# Nanobody design against a Lactococcus lactis DUF7339 protein

The target is a DUF7339 domain-containing protein from Lactococcus lactis, possibly just one domain of it.

Target sequence: MIQEEDFWNLIEQKLLEKKMSFGELSRKILKNGSDGQIYDKRAKNLYPSIKTLKRLSFLFTDDELYLICRGNEKSGYDNYALTLHPSKELIQKQRLRRKLQRAISFL

Starting nanobody, numbered sequentially: QVQLVESGGGLVQAGGSLRLSCAASGITVRHYIMAWYRQDPGKQRALVARILTYGSANYDDSVKGRFTISRDNAKNTVHLQMNSLKPEDTAVYYCNALDLMTLEDYWGQGTQVTVSS

This is the structural model for those sequences.
């Protein structure tokens, strides 16, 4: 799981790469103005709802979505991660990191 | 009436260091993507370093490990620490502020950096 500021940094990097403003992103993912929450969530450094995250998924690879969602306590995130197809390289890297974290905590 | 004012440029010998500063008024640097660009005569401005609103930084490959961009929200300033300077770092350096909401940006007037061998 990544932190909220890392999530928003990743959004900003994706927008820069696509030469897309945040205003354009907001309009692209809104239906009938119902998800104006994206502005509020960014301003407060909070994860969006799972509904909004799924609308944002076109910005991310499965590996990136997995890093965002796996082990995240935000409602719906961890369950969404279980439907993703992260690379074997990412899964192995995450298992190694967890083993190292446990070993460090026993020192 | 957004204003970006660069300072800290000058003449320095190769291997030396400079710290560029960008003082902002009319905007809050916390809410902008801040960057340093360089310009060589007859060329377009090229990105040197960028700091995203949540603190992640991007660098041109030629300056990685030597330059560090940072933001001081309390002073409303952005800095470029330039270490291990080389003659090829000689250029005019510009501060840039990008509003991610619109992709509109603002520029400073630039500061000359000259690195002698």
């Amino acid at each position: 799981m990544i932190q909220e500021e890392d999530f928003w940094n990743l959004i900003e990097q994706k927008l820069l790469e696509k030469k897309m403003s945040f205003g354009e992103l907001s309009r692209k993912i809104l239906k009938n103005g119902s998800d104006g929450q994206i502005y509020d969530k960014r301003a407060k450094n909070l994860y969006p709802s799972i509904k909004t995250l799924k609308r944002l998924s076109f910005l991310f690879t499965d590996d990136e979505l997995y890093l965002i969602c796996r082990g995240n306590e935000k409602s719906g995130y961890d369950n969404y991660a279980l439907t993703l197809h992260p690379s074997k390289e990412l899964i192995q890297k995450q298992r190694l990191r967890r083993k190292l974290q446990r070993a460090i905590s026993f020192l | 009436q957004v204003q970006l004012v660069e300072s800290g440029g000058g003449l320095v010998q190769a291997g030396g260091s400079l710290r560029l500063s960008c003082a902002a008024s009319g905007i809050t640097v916390r809410h902008y993507i801040m960057a340093w660009y360089r310009q060589d005569p007859g060329k377009q401005r090229a990105l040197v370093a960028r700091i995203l609103t949540y603190g992640s930084a991007n660098y041109d490959d030629s300056v990685k490990g030597r330059f560090t961009i940072s933001r001081d929200n309390a002073k409303n300033t952005v800095h470029l620490q330039m270490n291990s300077l080389k003659p090829e770092d000689t250029a005019v350096y510009y501060c840039n502020a990008l509003d991610l909401m619109t992709l509109e940006d603002y520029w400073g007037q630039g500061t000359q950096v000259t690195v002698s061998s």

Nothing here was measured: all structures and effects on binding are model predictions.

## 1. I33R+T53S+M101R

In the parent, meaning the best design so far, I33 touches target L16, T53 hydrogen-bonds to target E12, and M101 rests against target F22 and Y39. Is this variant predicted to lose affinity?

Yes, a great deal, and it cannot be placed reliably on the target. Charged arginines may suit these hydrophobic contacts poorly.

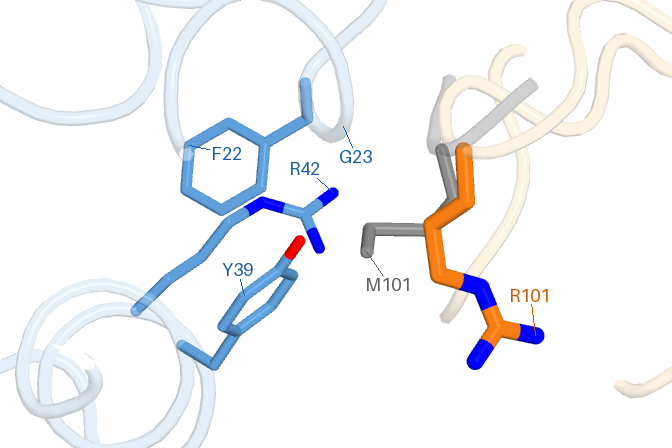
M101R overlaid on the parent's pose near target F22, Y39 and R42, with the old side chain gray, the new one orange and target residues blue. The close-ups each come from a single predicted structure, whose polar contacts are dashed; the text goes by what most predictions agree on, which may be fewer bonds.

## 2. L52I+T53D+G55P

Binder L52 lies against target N9, E12 and Q13, T53 bonds to target E12, and G55 grazes target N9. Is the variant predicted to bind more strongly or more weakly than the parent?

Far more weakly, with no dependable pose. Aspartate may repel target E12, and proline may distort CDR2.

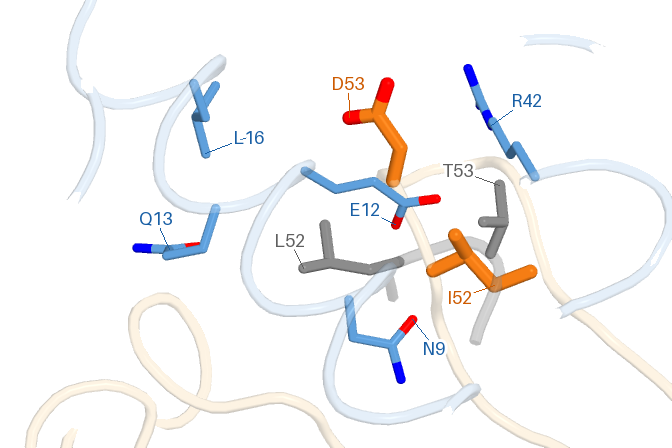
L52I and T53D beside target N9, E12 and Q13.

## 3. T53N+Y54N+M101N

Binder T53 bonds to target E12, and M101 meets target F22 and Y39. Binder Y54 touches target E5, W8 and N45 and hydrogen-bonds to target N9 and R42. Is this change neutral for predicted binding?

No, it is highly detrimental, leaving the pose uncertain. Asparagines may fail to replace both the packing and the hydrogen-bond geometry.

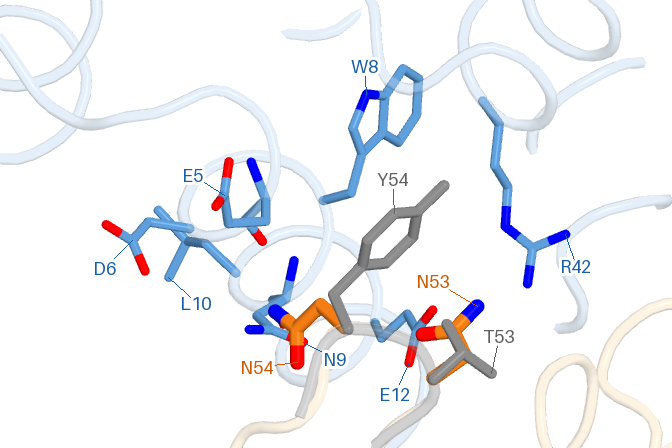
Y54N and T53N overlaid on the parent's pose near target W8, N9 and E12.

## 4. T53K+Y54I+L103W

Binder T53 and Y54 engage the target helix bearing W8 and E12, while L103 lies along target K19, M20 and S21. Does the variant enhance predicted binding?

No, it sharply reduces it, and no trustworthy complex emerges. Lysine could pair with target E12 in principle, but it and tryptophan may be too large here.

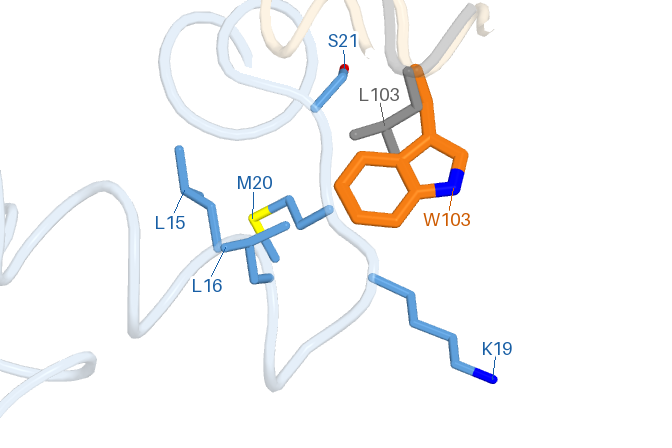
L103W beside target K19, M20 and S21.

## 5. S56H+L98Y+L100M

Binder S56 touches target N9, and L98 brushes target L16. Binder L100 sits against target E12 and L15, its backbone bonded to that of target F22. Is the variant a predicted improvement on the parent?

No, it is a long step backward, with no settled pose. The added rings may crowd the interface, or methionine may fit less snugly than leucine.

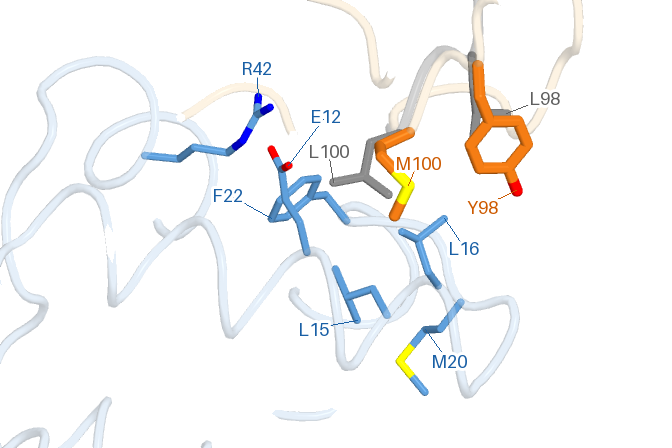
L100M and L98Y near target E12, L15, L16 and F22.

## 6. L52P+Y54L+L103Y

Binder L52 and Y54 cover the target helix around N9, and L103 contacts the target's K19–S21 loop. Is the variant expected to lose affinity?

Yes, heavily, and its placement is unreliable. Proline at 52 removes a backbone NH and could reshape CDR2, though the other substitutions may contribute.

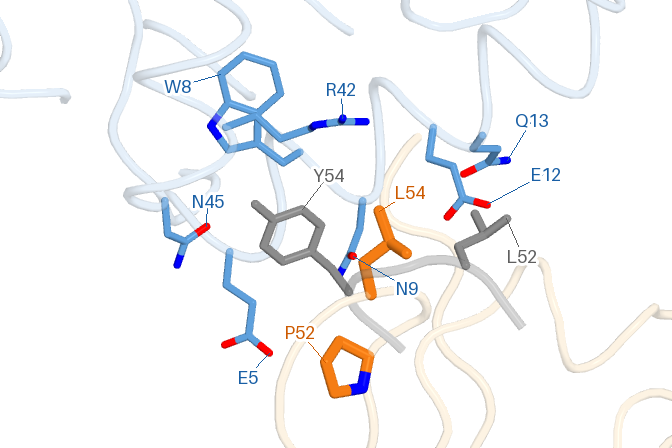
Y54L and L52P near target W8, N9, E12 and Q13.

## 7. Y54D+S56M+L98D

Binder Y54 touches target E5, W8 and N45, S56 meets target N9, and L98 skims target L16. Is this a stronger or weaker predicted binder than the parent?

Much weaker, with no credible docking position. One aspartate would approach the target's acidic E5 and E12 and the other its hydrophobic L16, both plausibly unfavorable.

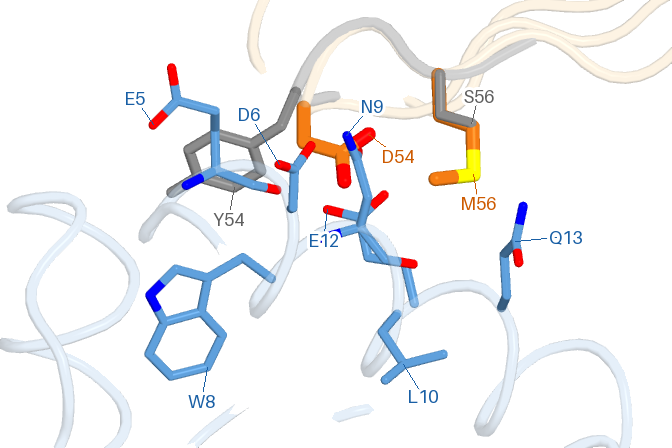
Y54D and S56M overlaid on the parent's pose near target E5, W8 and N9.

## 8. R50L+M101Q+L103N

Binder R50 leans on target L16, M101 on target F22 and Y39, and L103 on the target's K19–S21 loop. Is the change predicted to be neutral for binding?

No, it is very harmful, and the pose is unresolved. The amides may give up hydrophobic contact without gaining a polar partner.

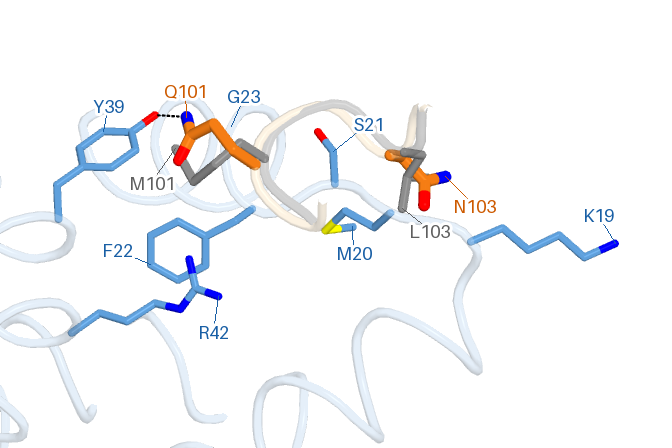
M101Q and L103N near target M20, S21, F22 and Y39.

## 9. A57L+L98F+T102R

Binder A57 has no lasting target contact, while L98 and T102 only graze target L16 and S21, respectively. Does the variant enhance modelled binding?

No, it greatly reduces it, with no reliable pose. The parent's contacts do not explain this, though larger side chains might disturb the loops.

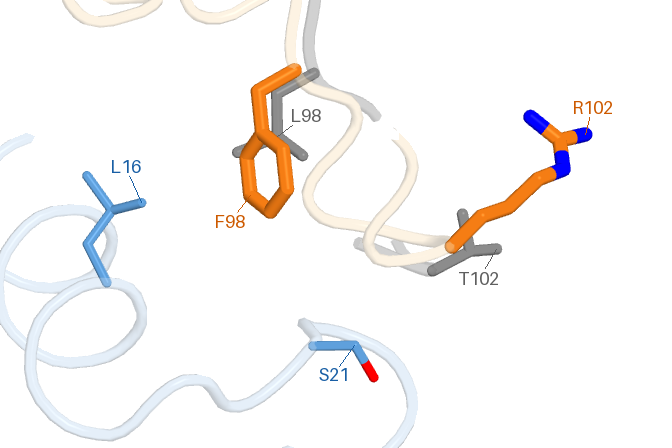
L98F and T102R near target L16 and S21.

## 10. T28I+Y54P+M101D

Binder T28 makes no steady contact. Binder Y54 touches target E5, W8 and N45 and bonds to target N9 and R42. Binder M101 meets target F22 and Y39, its backbone bonded to target G23. Is the variant predicted to improve on the parent?

Yes, and it becomes the parent. Binder P54 nestles against target W8, N9 and E12, and S56 gains a backbone hydrogen bond to target N9. Binder D101 keeps the bond to target G23 and forms a salt bridge with target R42, while I28 still makes no steady contact. Proline may stiffen the turn while aspartate complements a positive charge, but their contributions cannot be separated.

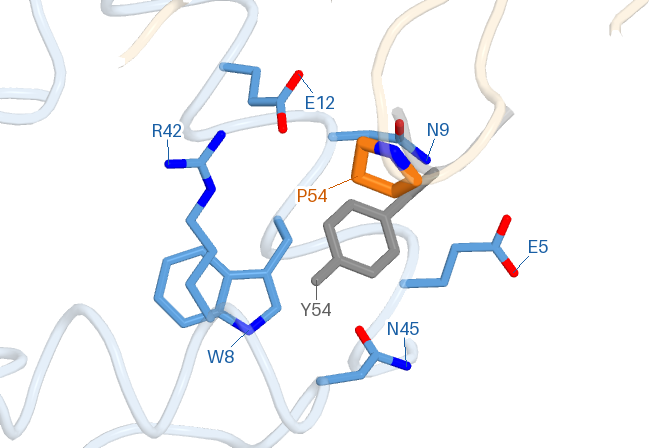
Y54P beside target W8, N9 and E12.

## 11. L52F+P54Y+D101M

Binder L52 touches target N9 and E12, P54 touches those and target W8, and D101 pairs with target R42. Does the variant lose predicted affinity?

Yes, affinity is lost, so the parent stays. Binder F52 shifts to target E12, Q13 and L16. Binder Y54 reaches target E5, W8, N9 and the R42 backbone, and M101 returns to target F22 and Y39. Gone are the salt bridge and the backbone bonds from binder 56 to target N9 and binder 101 to target G23. Those polar links may outweigh the added packing.

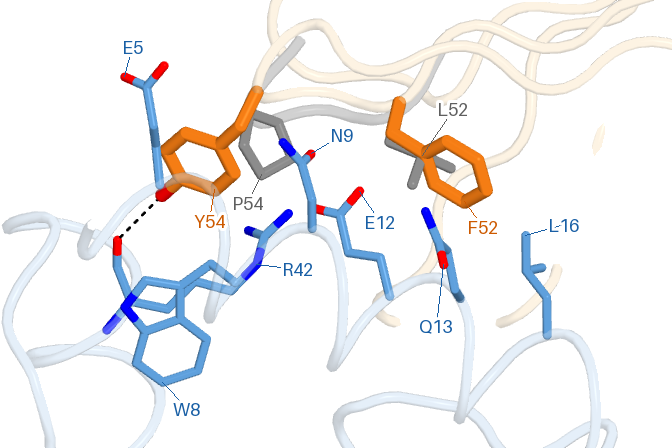
P54Y and L52F near target W8, N9, Q13 and L16.

## 12. L52W+L100D+D101E

Binder L52 contacts target N9 and E12, L100 contacts target E12 and L15, and D101 pairs with target R42. Is the variant predicted to be stronger or weaker than the parent?

Far weaker, without a dependable pose. Glutamate preserves the charge at 101, but aspartate at 100 may repel target E12, and tryptophan may overfill position 52.

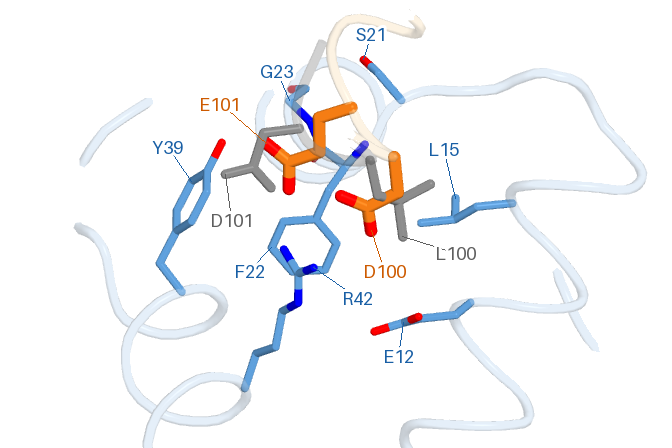
D101E and L100D overlaid on the parent's pose near target E12, L15 and R42.

## 13. P54N+S56V+L100E

Binder P54 rests by target W8, S56 bonds to target N9, and L100 meets target E12 and L15. Is this neutral for computed binding?

No, it is severely detrimental, and the docking is uncertain. Again an acid would face target E12, and branched valine may strain the CDR2 turn.

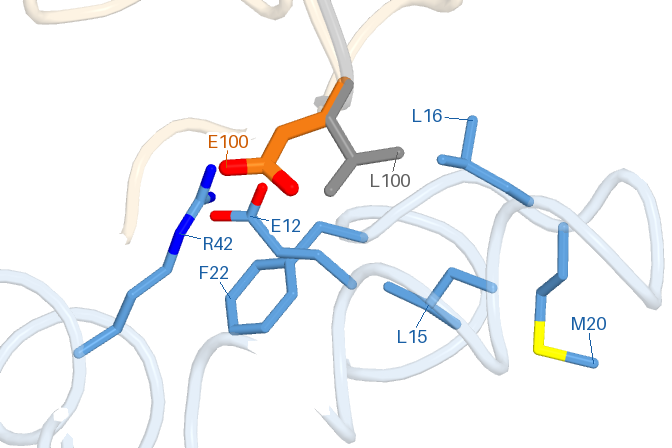
L100E overlaid on the parent's pose near target E12, L15 and F22.

## 14. P54I+L100Y+D101K

Binder P54 touches target W8, N9 and E12, L100 touches target E12 and L15, and D101 pairs with target R42. Is the variant expected to enhance binding?

No, predicted binding drops steeply, with no convincing pose. Lysine probably turns attraction to target R42 into repulsion, and tyrosine may be too bulky at 100.

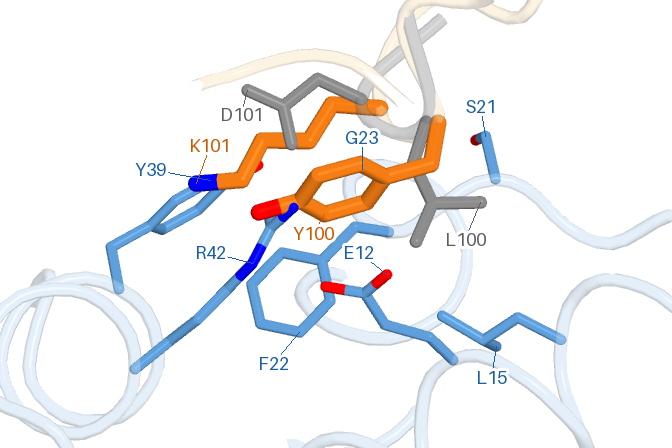
L100Y and D101K overlaid on the parent's pose near target E12, L15 and R42.

## 15. I33V+L52F+T53S

Binder I33 meets target L16, L52 meets target N9 and E12, and T53 both touches and hydrogen-bonds to target E12. Is the variant a predicted improvement?

No, it is a large step backward and cannot be docked reliably. Variant 11 held a pose with F52, which casts suspicion on trimming I33 or T53, although the surrounding residues differ.

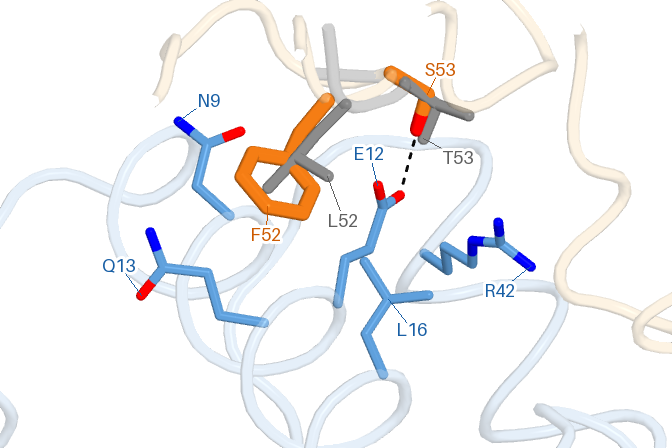
L52F and T53S near target N9, E12 and L16.

## 16. I33G+L100I+L103H

Binder I33 contacts target L16, L100 contacts target E12 and L15, and L103 contacts target M20 and S21. Is affinity predicted to fall?

Yes, sharply, and the pose is in doubt. Glycine removes the side chain facing target L16, and the other substitutions may further loosen nonpolar packing.

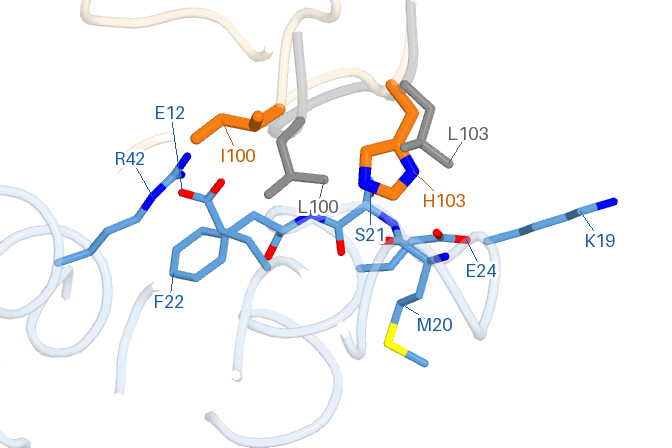
L100I and L103H overlaid on the parent's pose near target E12, M20 and S21.

## 17. S56G

Binder S56 touches target N9 and bonds to it through the backbone. Is the variant a stronger or weaker predicted binder than the parent?

Stronger, and it is carried forward. Binder G56 keeps the hydrogen bond while giving up the packing. This lone substitution shows the side chain is dispensable, perhaps because glycine lets the turn adopt a more comfortable conformation.

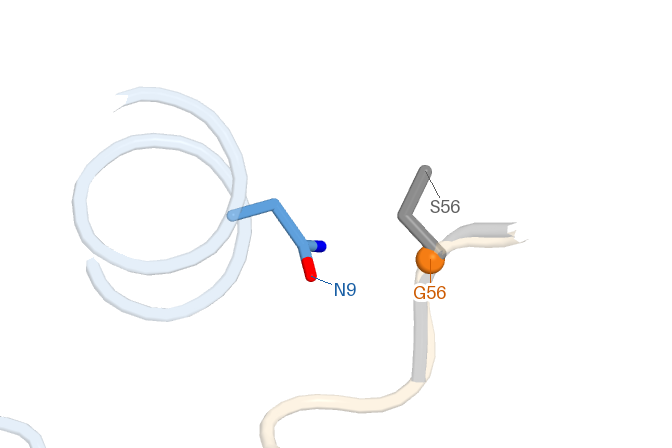
S56G beside target N9.

## 18. T102N+E104Q+D105E

Binder T102 brushes target S21, while E104 and D105 have no persistent target contact. Is the change neutral for predicted binding?

No, it is beneficial, and the variant becomes the parent. Binder N102 still only brushes target S21, and Q104 and E105 make no lasting contact. These contacts do not explain the gain, which might reflect loop shape or reduced negative charge.

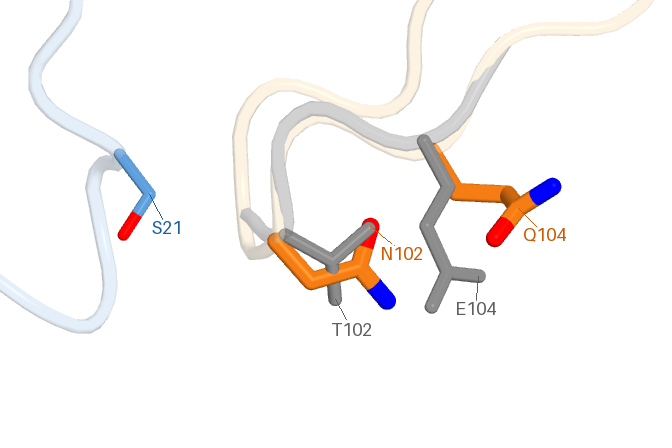
T102N and E104Q, shown with target S21.

## 19. L52R

Binder L52 lies against target N9, E12 and Q13. Does the variant enhance predicted binding?

No, it greatly reduces it, leaving no reliable pose, and the parent stays. Although target E12 offers an opposite charge, the site appears to need leucine's compact, nonpolar shape.

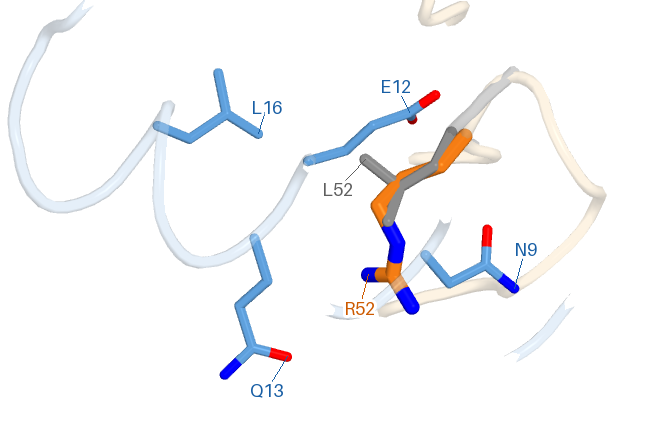
L52R beside target N9, E12, Q13 and L16.

## What the predictions favor

The best design is variant 18, carrying T28I+Y54P+S56G+M101D+T102N+E104Q+D105E. It is predicted to bind far better than the starting nanobody, with a confidently modelled interface.

Final sequence: QVQLVESGGGLVQAGGSLRLSCAASGIIVRHYIMAWYRQDPGKQRALVARILTPGGANYDDSVKGRFTISRDNAKNTVHLQMNSLKPEDTAVYYCNALDLDNLQEYWGQGTQVTVSS

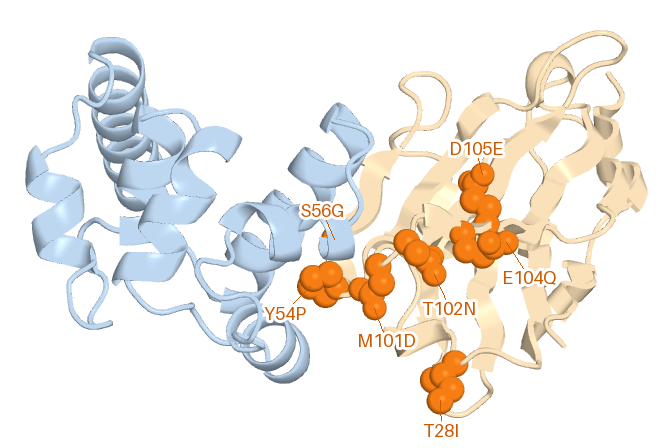
The final complex, with the target pale blue, the binder pale orange and side chains that differ from the start as orange spheres.

Along the target helix from W8 to L16, the predictions favor a compact CDR2: leucine at 52, threonine at 53 hydrogen-bonding to target E12, proline at 54 against target W8, and glycine at 56 with its backbone bonded to target N9. Binder I33 and R50 cover target L16.

In CDR3, they favor leucine at 100 against target E12 and L15, and leucine at 103 against target M20 and S21. Aspartate at 101 pairs with target R42, while the backbone at 100 and 101 bonds to target S21, F22 and G23.

The predictions argue against arginine at 52, and more tentatively against replacing T53 or L100, placing acids beside target E12, or facing target R42 with a positive charge. Only S56G and L52R were tested alone, so the other preferences are inferred from combined substitutions.